# Fitting a nanobody to a SnoaL-like domain

A tryptophan, set in a helix beside a phenylalanine and near proline-rich loops, distinguishes this site on the target, a SnoaL-like domain-containing protein. Nothing here has been assayed: structures and binding effects alike are a model's predictions.

Target: MSERDKAWQPEDLTRLFVERVNARDAEGIAALYEPDAVMAYPPGSVTVGREAIHAFWAKVLPQLPPFEQEAPLPTLASGDIALTSTPPKDGAGARAQVVRRQPDGSWLRLIDQPEFTTPPA

Starting nanobody: EVQVVESGGGLVQPGGSLRLSCAASGFNGLFNITYIAWYRQAPGNQHERVAIISPLGSTEYRDSVKGRFTISRDNAKNTGYLQMNSLKSEDTAVYYCATWIALRGPPNEEYAYWGQGTQVTVSS

The predicted pose of the binder on its target:
Amino acid sequence: MSERDKAWQPEDLTRLFVERVNARDAEGIAALYEPDAVMAYPPGSVTVGREAIHAFWAKVLPQLPPFEQEAPLPTLASGDIALTSTPPKDGAGARAQVVRRQPDGSWLRLIDQPEFTTPPA
Amino acid sequence: EVQVVESGGGLVQPGGSLRLSCAASGFNGLFNITYIAWYRQAPGNQHERVAIISPLGSTEYRDSVKGRFTISRDNAKNTGYLQMNSLKSEDTAVYYCATWIALRGPPNEEYAYWGQGTQVTVSS
């Protein structure tokens, strides 16, 4: 197999995520996350660690429509930590990720909030 | 494979009640992150959405059924429900359940799994 592209900028993670969803590449999606990363999915729950994130995406990908590429908001960076985000769209909540520069200069997600939701009333 | 099966239809007099069920299988633990929607179609008409419920329980209704119909879900049973009260002859239609995974964006019926439909007939 060809080696996968790395995210050399924080925003690459958003683009690569959509590409890998559309390629149905659960292993490649999980490779965008640090080994101990957390993802606030499914709704009301937290998936902890790269292995669990891989298993989650392996289960959902066959049932998902293709994703459109997203237009992220400007990245906010402080040293080796950055916040990437996508604005609310069409009734869906905003997304945000905390991402971290790796020793090789690439970026990985360490916290992923795939959709902010309104708390129940 | 995901499958969706409706039940609970029948013949009822005006003013009566029915409860439709939408039993899903094959989601492999993912039912709790679906939208569930009920559609209906009368002969000669296009289908129309009557109710929808999000994964976390947020609901919307077509104006013509608001206050009379209640959509609900039981994620432990992989089942959605449509409680239909104060039924009118205009509610006569085949009712379809549609379900789909809701990860981002507005509801998109294009990717839904549909049941076979259940007939509801409201007549004297």
């Amino acid at each position: 197999m060809s080696e996968r592209d790395k995210a050399w900028q924080p925003e690459d993670l958003t683009r690569l995520f959509v590409e890998r969803v559309n390629a149905r590449d659960a292993e490649g999606i999980a490779a965008l996350y640090e080994p101990d990363a957390v993802m606030a999915y499914p709704p009301g729950s937290v998936t902890v660690g790269r292995e669990a994130i891989h298993a989650f995406w392996a289960k959902v990908l066959p049932q998902l429509p293709p994703f459109e590429q997203e237009a992220p908001l400007p990245t906010l960076a402080s040293g080796d930590i950055a916040l990437t985000s996508t604005p609310p769209k069409d009734g869906a909540g905003a997304r945000a990720q905390v991402v971290r520069r790796q020793p090789d200069g690439s970026w990985l997600r360490l916290i992923d909030q795939p959709e902010f939701t309104t708390p129940p009333a | 494979e995901v499958q969706v099966v409706e039940s609970g239809g029948g013949l009822v007099q005006p003013g009566g009640s029915l409860r439709l069920s939408c039993a899903a299988s094959g989601f492999n633990g993912l039912f709790n992150i679906t939208y569930i929607a009920w559609y209906r179609q009368a002969p000669g008409n296009q289908h129309e959405r009557v109710a929808i419920i999000s994964p976390l329980g947020s609901t919307e209704y077509r104006d013509s059924v608001k206050g009379r119909f209640t959509i609900s879900r039981d994620n432990a049973k992989n089942t959605g429900y449509l409680q239909m009260n104060s039924l009118k002859s205009e509610d006569t239609a085949v009712y379809y359940c549609a379900t789909w995974i809701a990860l981002r964006g507005p509801p998109n019926e294009e990717y839904a799994y549909w049941g076979q439909g259940t007939q509801v007939t409201v007549s004297s």

Numbering runs sequentially along each chain, not by an antibody scheme. Every substitution is made in the best nanobody so far, the incumbent, whose binding loops are CDR1, CDR2 and CDR3.

## Leucine 56 to isoleucine, alanine 102 to arginine, tyrosine 111 to glutamate

Leu56 in CDR2 rests against target Pro43 and Thr117. In CDR3, Ala102 grazes target Tyr41, and Tyr111 covers target Pro65 and Pro66. What follows from replacing all three?

Predicted binding is essentially unchanged, and the incumbent stays. Ile56 keeps target Pro43, while Arg102 and Glu111 only skim the surface, suggesting that the lost contacts contribute little.

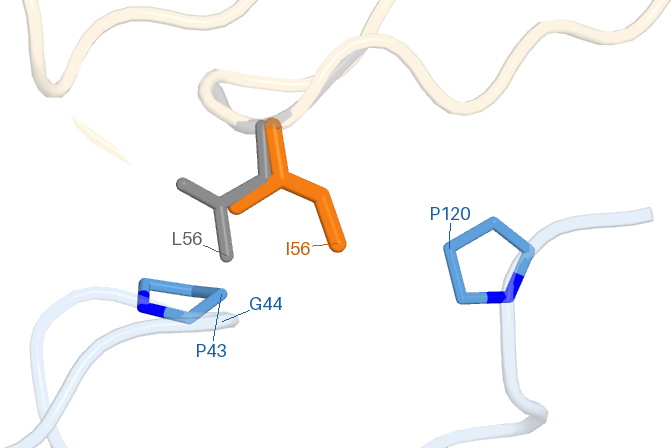
Leucine 56 to isoleucine, old binder overlaid on the new pose, with the old side chain gray, the new orange, and target Pro43, Gly44 and Pro120 blue. Only one of the repeated predictions is pictured each time, with dashes for its possible hydrogen bonds; only those that persist from model to model count as bonds in the text.

## Isoleucine 33 to arginine, proline 106 to leucine

Ile33 in CDR1 sits against target Pro42, Phe56 and Val60, while Pro106 in CDR3 brushes target Asp90. How do arginine and leucine compare?

Predicted affinity decreases, and the design is dropped. No reliable pose emerges, but placing arginine's charge on a nonpolar patch is a plausible cost.

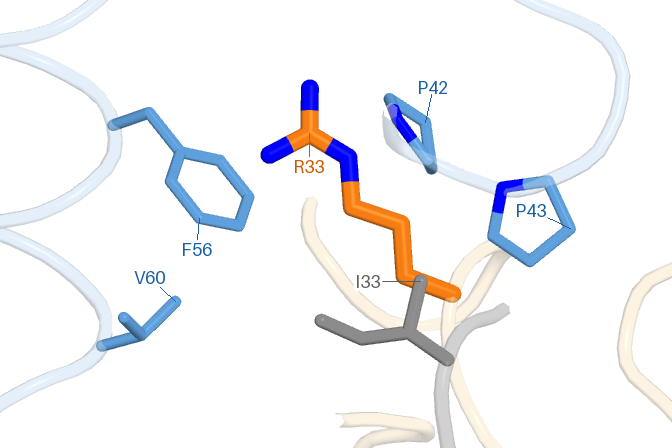
Isoleucine 33 to arginine, with target Pro42, Phe56 and Val60.

## Leucine 30 to serine, leucine 103 to aspartate

Leu30 in CDR1 meets target Lys59 and Val60, and Leu103 in CDR3 meets target Tyr41 and Trp57. What if both become polar?

The pair is predicted to diminish binding and is discarded. The nanobody cannot be placed with confidence. Aspartate probably resists giving up water to lie among aromatic rings, though serine may share the blame.

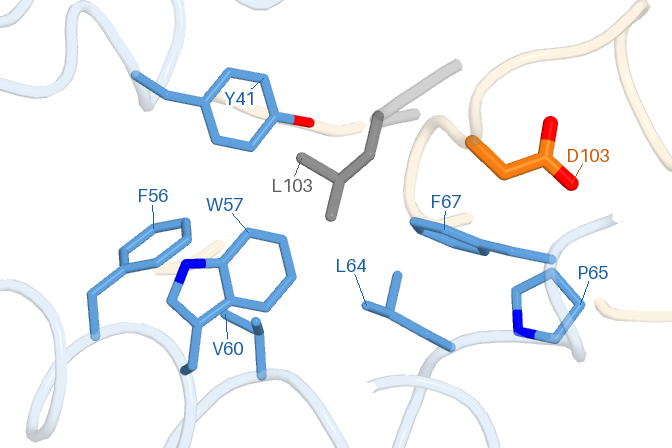
Leucine 103 to aspartate, with target Tyr41 and Trp57.

## Leucine 103 to isoleucine, proline 106 to tyrosine

Leu103 lies against target Tyr41 and Trp57, and Pro106 hardly reaches target Asp90. What comes of moving a branch and adding an aromatic ring?

Predicted affinity increases, making this the incumbent. The pose shifts, and Ile103 adds target Val60 and Leu64 to its aromatic partners, while Tyr106 grazes target Asp90 and Gly91. Isoleucine, branched nearer the backbone, may fit this hydrophobic cluster better, but neither substitution is isolated.

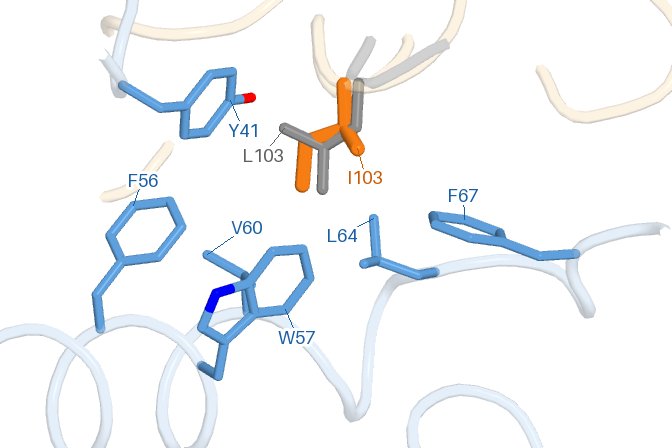
Leucine 103 to isoleucine, with target Tyr41, Trp57, Val60 and Leu64.

## Isoleucine 103 to leucine, arginine 104 to serine

Ile103 occupies that cluster. Its neighbor Arg104 forms a salt bridge with target Glu70 and leans on target Phe67 and Arg95, the latter also positively charged. How do leucine and serine fare?

The design scores below the incumbent. Leu103 still finds aromatic partners, but Ser104 holds no lasting contact. Losing arginine's reach may outweigh any relief from charge repulsion.

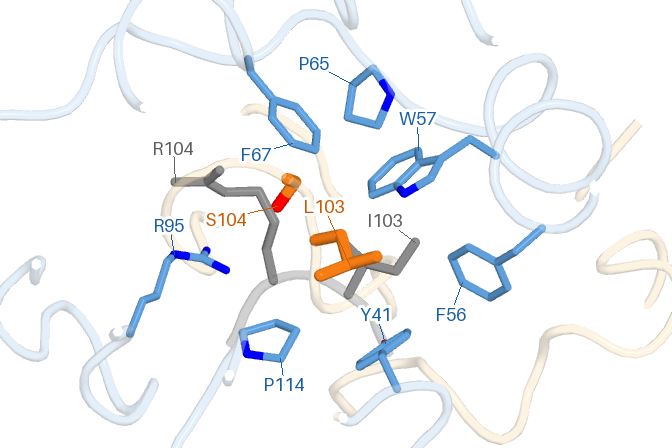
Isoleucine 103 to leucine and arginine 104 to serine, with target Trp57, Phe67 and Arg95.

## Isoleucine 33 to methionine, tyrosine 35 to lysine, asparagine 108 to aspartate

Ile33 now rests on target Pro42 alone, and neither Tyr35 in CDR1 nor Asn108 in CDR3 steadily touches the target. Does replacing them matter?

Predicted binding is improved, and all three carry forward. Met33 reaches target Pro42, Pro43 and Phe56, while Lys35 and Asp108 remain unengaged. Arg104 loses its salt bridge but gains a hydrogen bond to the backbone of target Pro87. Methionine's longer, flexible chain may suit the nonpolar patch, although the credit cannot be divided.

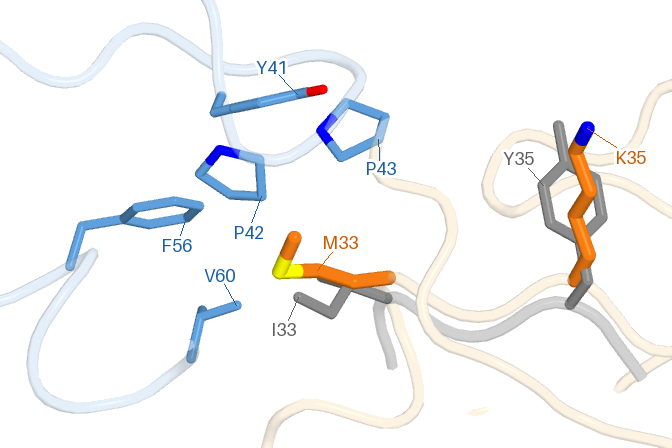
Isoleucine 33 to methionine and tyrosine 35 to lysine, with target Pro42, Pro43 and Phe56.

## Asparagine 32 to histidine, tyrosine 113 to asparagine

Asn32 in CDR1 has no stable target partner, and Tyr113 in CDR3 just brushes target Gln63. What do these substitutions do?

The predicted effect is positive, and both join the incumbent. Neither new residue steadily touches the target, so the contacts leave the gain unexplained.

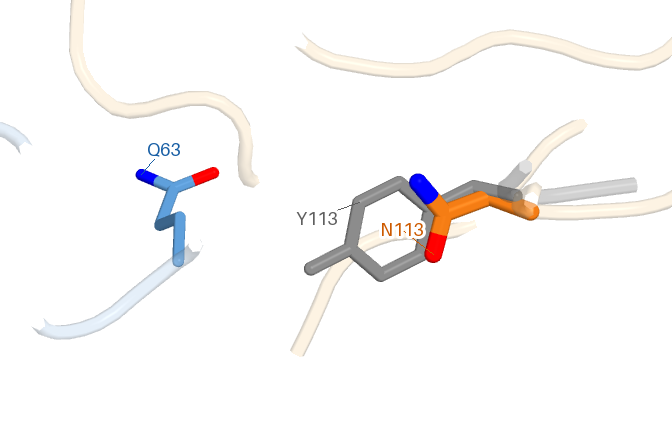
Tyrosine 113 to asparagine, with target Gln63.

## Methionine 33 to leucine, arginine 104 to threonine

Met33 contacts target Pro42, Phe56 and Val60. Arg104 hydrogen-bonds to the backbones of target Pro87 and Gly93, and through its own backbone to target Tyr41 and Arg95. What happens with shorter, branched residues?

Predicted affinity decreases sharply, so the incumbent stands. Leu33 only skims its patch, and Thr104 touches target Arg95 and Pro114 without those hydrogen bonds. Both losses probably contribute.

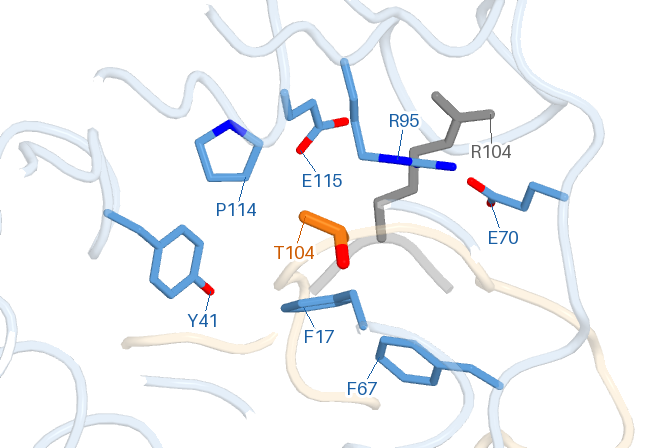
Arginine 104 to threonine, with target Tyr41, Arg95 and Pro114.

## Proline 107 to serine

Pro107 in CDR3 lies against target Pro65. How does a small polar residue compare with this rigid ring?

Serine is predicted to boost binding and is kept. It makes no persistent target contact, so packing offers no explanation. Releasing proline's backbone constraint may let the loop settle more comfortably.

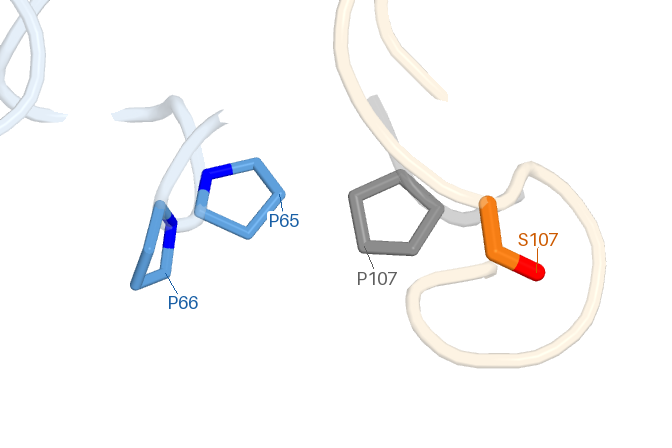
Proline 107 to serine, with target Pro65 and Pro66.

## Isoleucine 103 to leucine, tyrosine 106 to glycine

Ile103 now nestles among target Tyr41, Phe56, Trp57, Val60, Leu64 and Phe67, while Tyr106 covers target Leu64, Pro65 and Phe67. What if one side chain is reshaped and the other removed?

Predicted binding is reduced, and neither substitution is kept. Leu103 misses target Val60 and Phe67, and Gly106 makes only glancing contact. Thinner coverage of the hydrophobic surface is the likely cause.

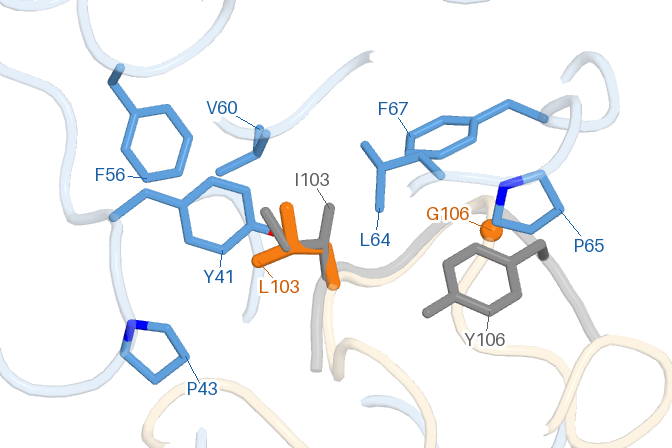
Isoleucine 103 to leucine and tyrosine 106 to glycine, with target Val60, Leu64 and Phe67.

## Tyrosine 111 to serine

Tyr111 leans on target Pro65. Does the size of this side chain matter?

Predicted binding is about unchanged, and tyrosine stays. Ser111 touches the same proline, so the ring appears dispensable.

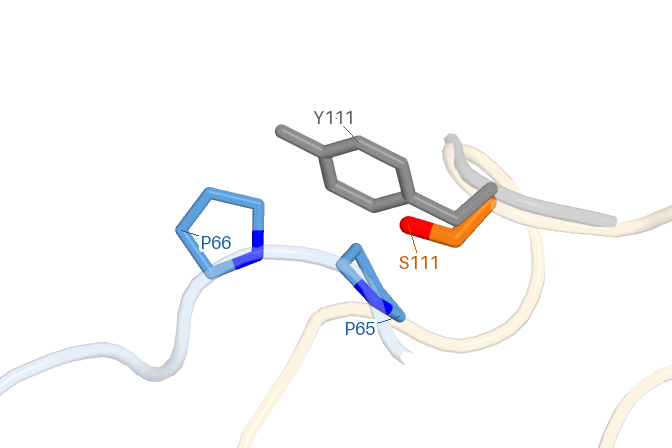
Tyrosine 111 to serine, with target Pro65 and Pro66.

## Serine 58 to arginine, isoleucine 103 to threonine, tyrosine 111 to threonine

Ser58 in CDR2 grazes the target's tail from Thr118 to Pro120, Ile103 fills the hydrophobic cluster, and Tyr111 meets target Pro65. Where does this design land?

It scores far below the incumbent. Arg58 and Thr111 roughly preserve the old contacts, but Thr103 retains only target Leu64 and Phe67, and neighboring Arg104 loses part of its grip. Threonine branches like isoleucine but is smaller and polar, making it the likeliest cause.

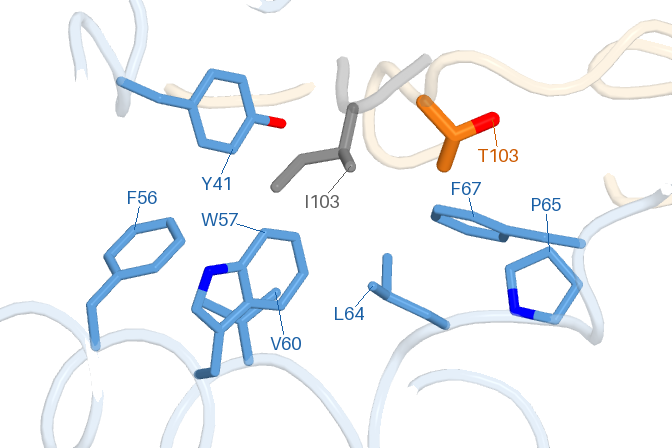
Isoleucine 103 to threonine, with target Trp57, Leu64 and Phe67.

## Isoleucine 103 to leucine, arginine 104 to threonine

Ile103 spans the cluster, while Arg104 supplements its hydrogen bonds by lying along target Thr86, Ala92, Arg95 and Glu115. What results from changing both?

The predicted effect is strongly negative, and the incumbent remains. Leu103 keeps only target Tyr41, Trp57 and Leu64, and Thr104 only target Arg95. Binder Gly105 also loses its backbone hydrogen bond with target Glu68, suggesting that the disturbance spreads along CDR3.

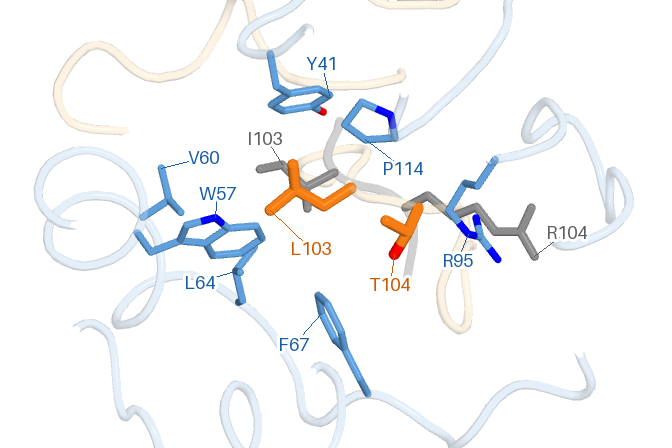
Isoleucine 103 to leucine and arginine 104 to threonine, with target Tyr41, Trp57 and Arg95.

## Arginine 104 to tyrosine

Arg104 reaches the backbone of target Pro87 and Gly93. How does another large hydrogen-bonding residue perform there?

Predicted affinity decreases, so arginine is retained. Tyr104 rests on target Arg95 but reproduces none of the hydrogen bonds. This lone substitution isolates arginine's value, which probably comes from a flexible chain tipped with several hydrogen-bond donors.

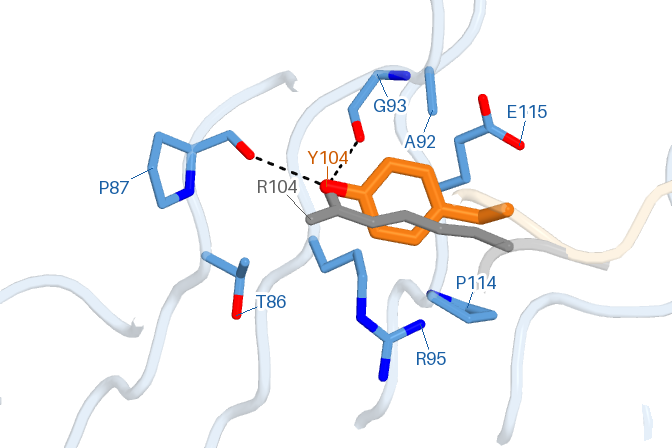
Arginine 104 to tyrosine, with target Pro87, Gly93 and Arg95.

## Leucine 30 to glutamate, alanine 102 to valine

Leu30 lies along the target helix at Lys59, Val60 and Gln63, and Ala102 brushes target Tyr41 and Pro43. What do a negative charge and extra bulk bring?

Predicted binding is greatly reduced, and the design is set aside. The pose shifts, and Glu30 forms a salt bridge with target Lys59 but leaves its other helix partners. An exposed ion pair may be poor compensation for nonpolar packing, though Val102, which only grazes target Tyr41, could also contribute.

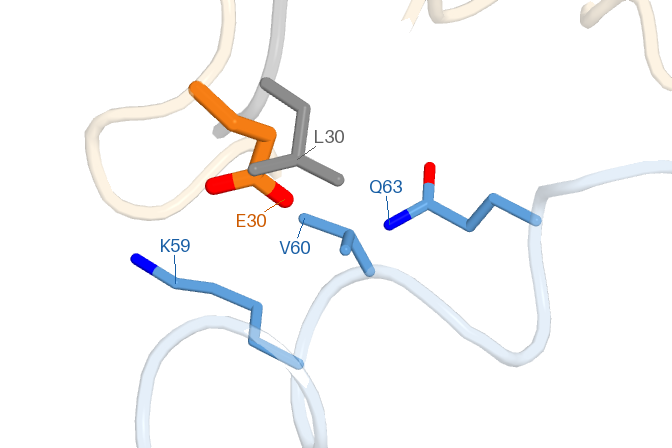
Leucine 30 to glutamate, with target Lys59, Val60 and Gln63.

## Serine 58 to aspartate

Ser58 lightly touches target Thr118, Pro119 and Pro120. What does an acidic residue do here?

The predicted effect is roughly neutral, and serine stays. Asp58 settles against target Pro120, but proline offers no complementary charge, which may be why little changes.

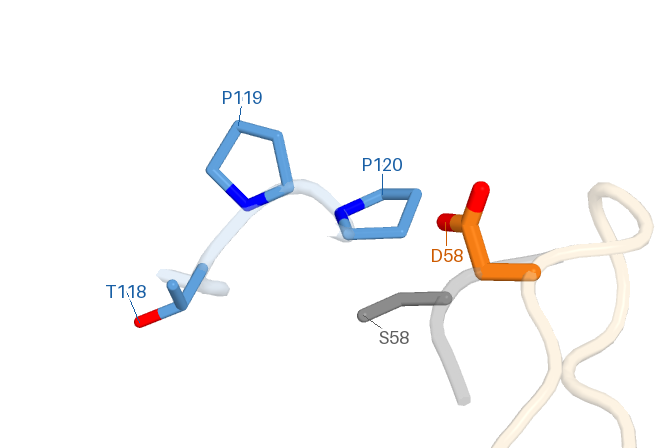
Serine 58 to aspartate, with target Thr118, Pro119 and Pro120.

## Proline 55 to glycine, arginine 104 to isoleucine, tyrosine 111 to glutamine

Pro55 in CDR2 contacts target Pro43, Arg104 bonds to target Pro87 and Gly93, and Tyr111 meets target Pro65. How does this combination fare?

It is predicted to diminish binding substantially and is not adopted. Gly55 loses its contact, while Gln111 keeps its partner. Ile104 meets target Phe17, Phe67 and Pro114 and retains a backbone bond to target Arg95, but such packing probably cannot replace arginine's other hydrogen bonds. Glycine may add to the loss.

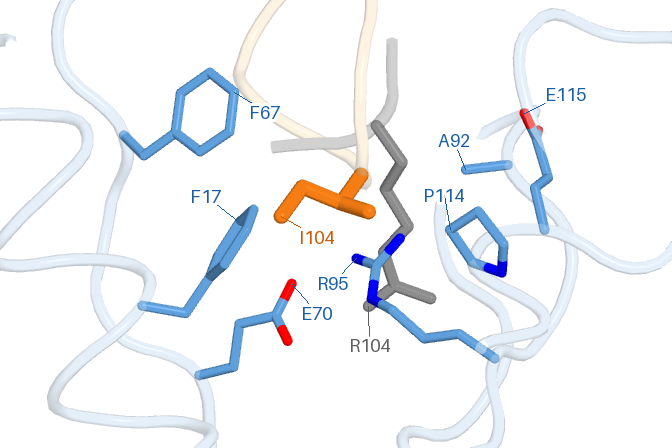
Arginine 104 to isoleucine, with target Phe17, Phe67, Arg95 and Pro114.

## The resulting nanobody

The best design is the incumbent established by proline 107 to serine. It also carries His32, Met33, Lys35, Ile103, Tyr106, Asp108 and Asn113. Its predicted binding is far better than the starting nanobody's, and its interface is modelled with confidence.

Final sequence: EVQVVESGGGLVQPGGSLRLSCAASGFNGLFHMTKIAWYRQAPGNQHERVAIISPLGSTEYRDSVKGRFTISRDNAKNTGYLQMNSLKSEDTAVYYCATWIAIRGYSDEEYANWGQGTQVTVSS

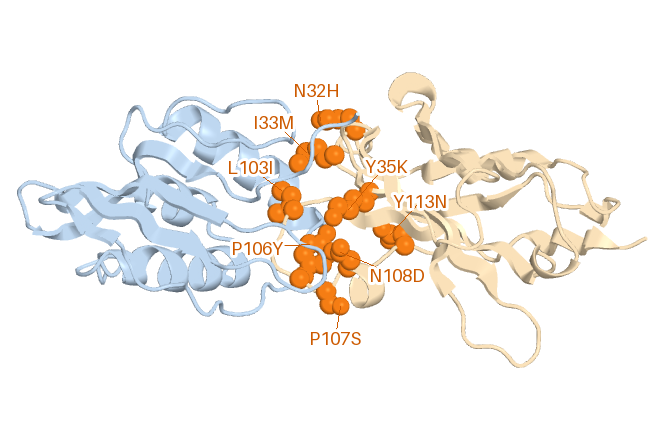
The final complex, with the target pale blue, the binder pale orange, and side chains that differ from the start as orange spheres.

## What this target wants

The predictions favor a CDR3 that pairs a hydrophobic anchor with a polar one. Binder Ile103 fills the cluster around target Trp57, and Arg104 hydrogen-bonds to the target backbone despite the like charge of target Arg95 nearby. Every design replacing either scores lower, although only arginine is tested alone. Binder Gly105 adds a backbone hydrogen bond, and the ring of Tyr106 covers target Leu64, Pro65 and Phe67.

In CDR1, the predictions favor nonpolar side chains, with Leu30 on the target helix and Met33 between that helix and target Pro42. Binder positions 58 and 111 appear tolerant, and serine is preferred to proline at 107. The things to avoid, judging partly from combined substitutions, are polar or charged residues at binder positions 30, 33 and 103, removal of the ring at 106, and shorter or aromatic replacements for Arg104.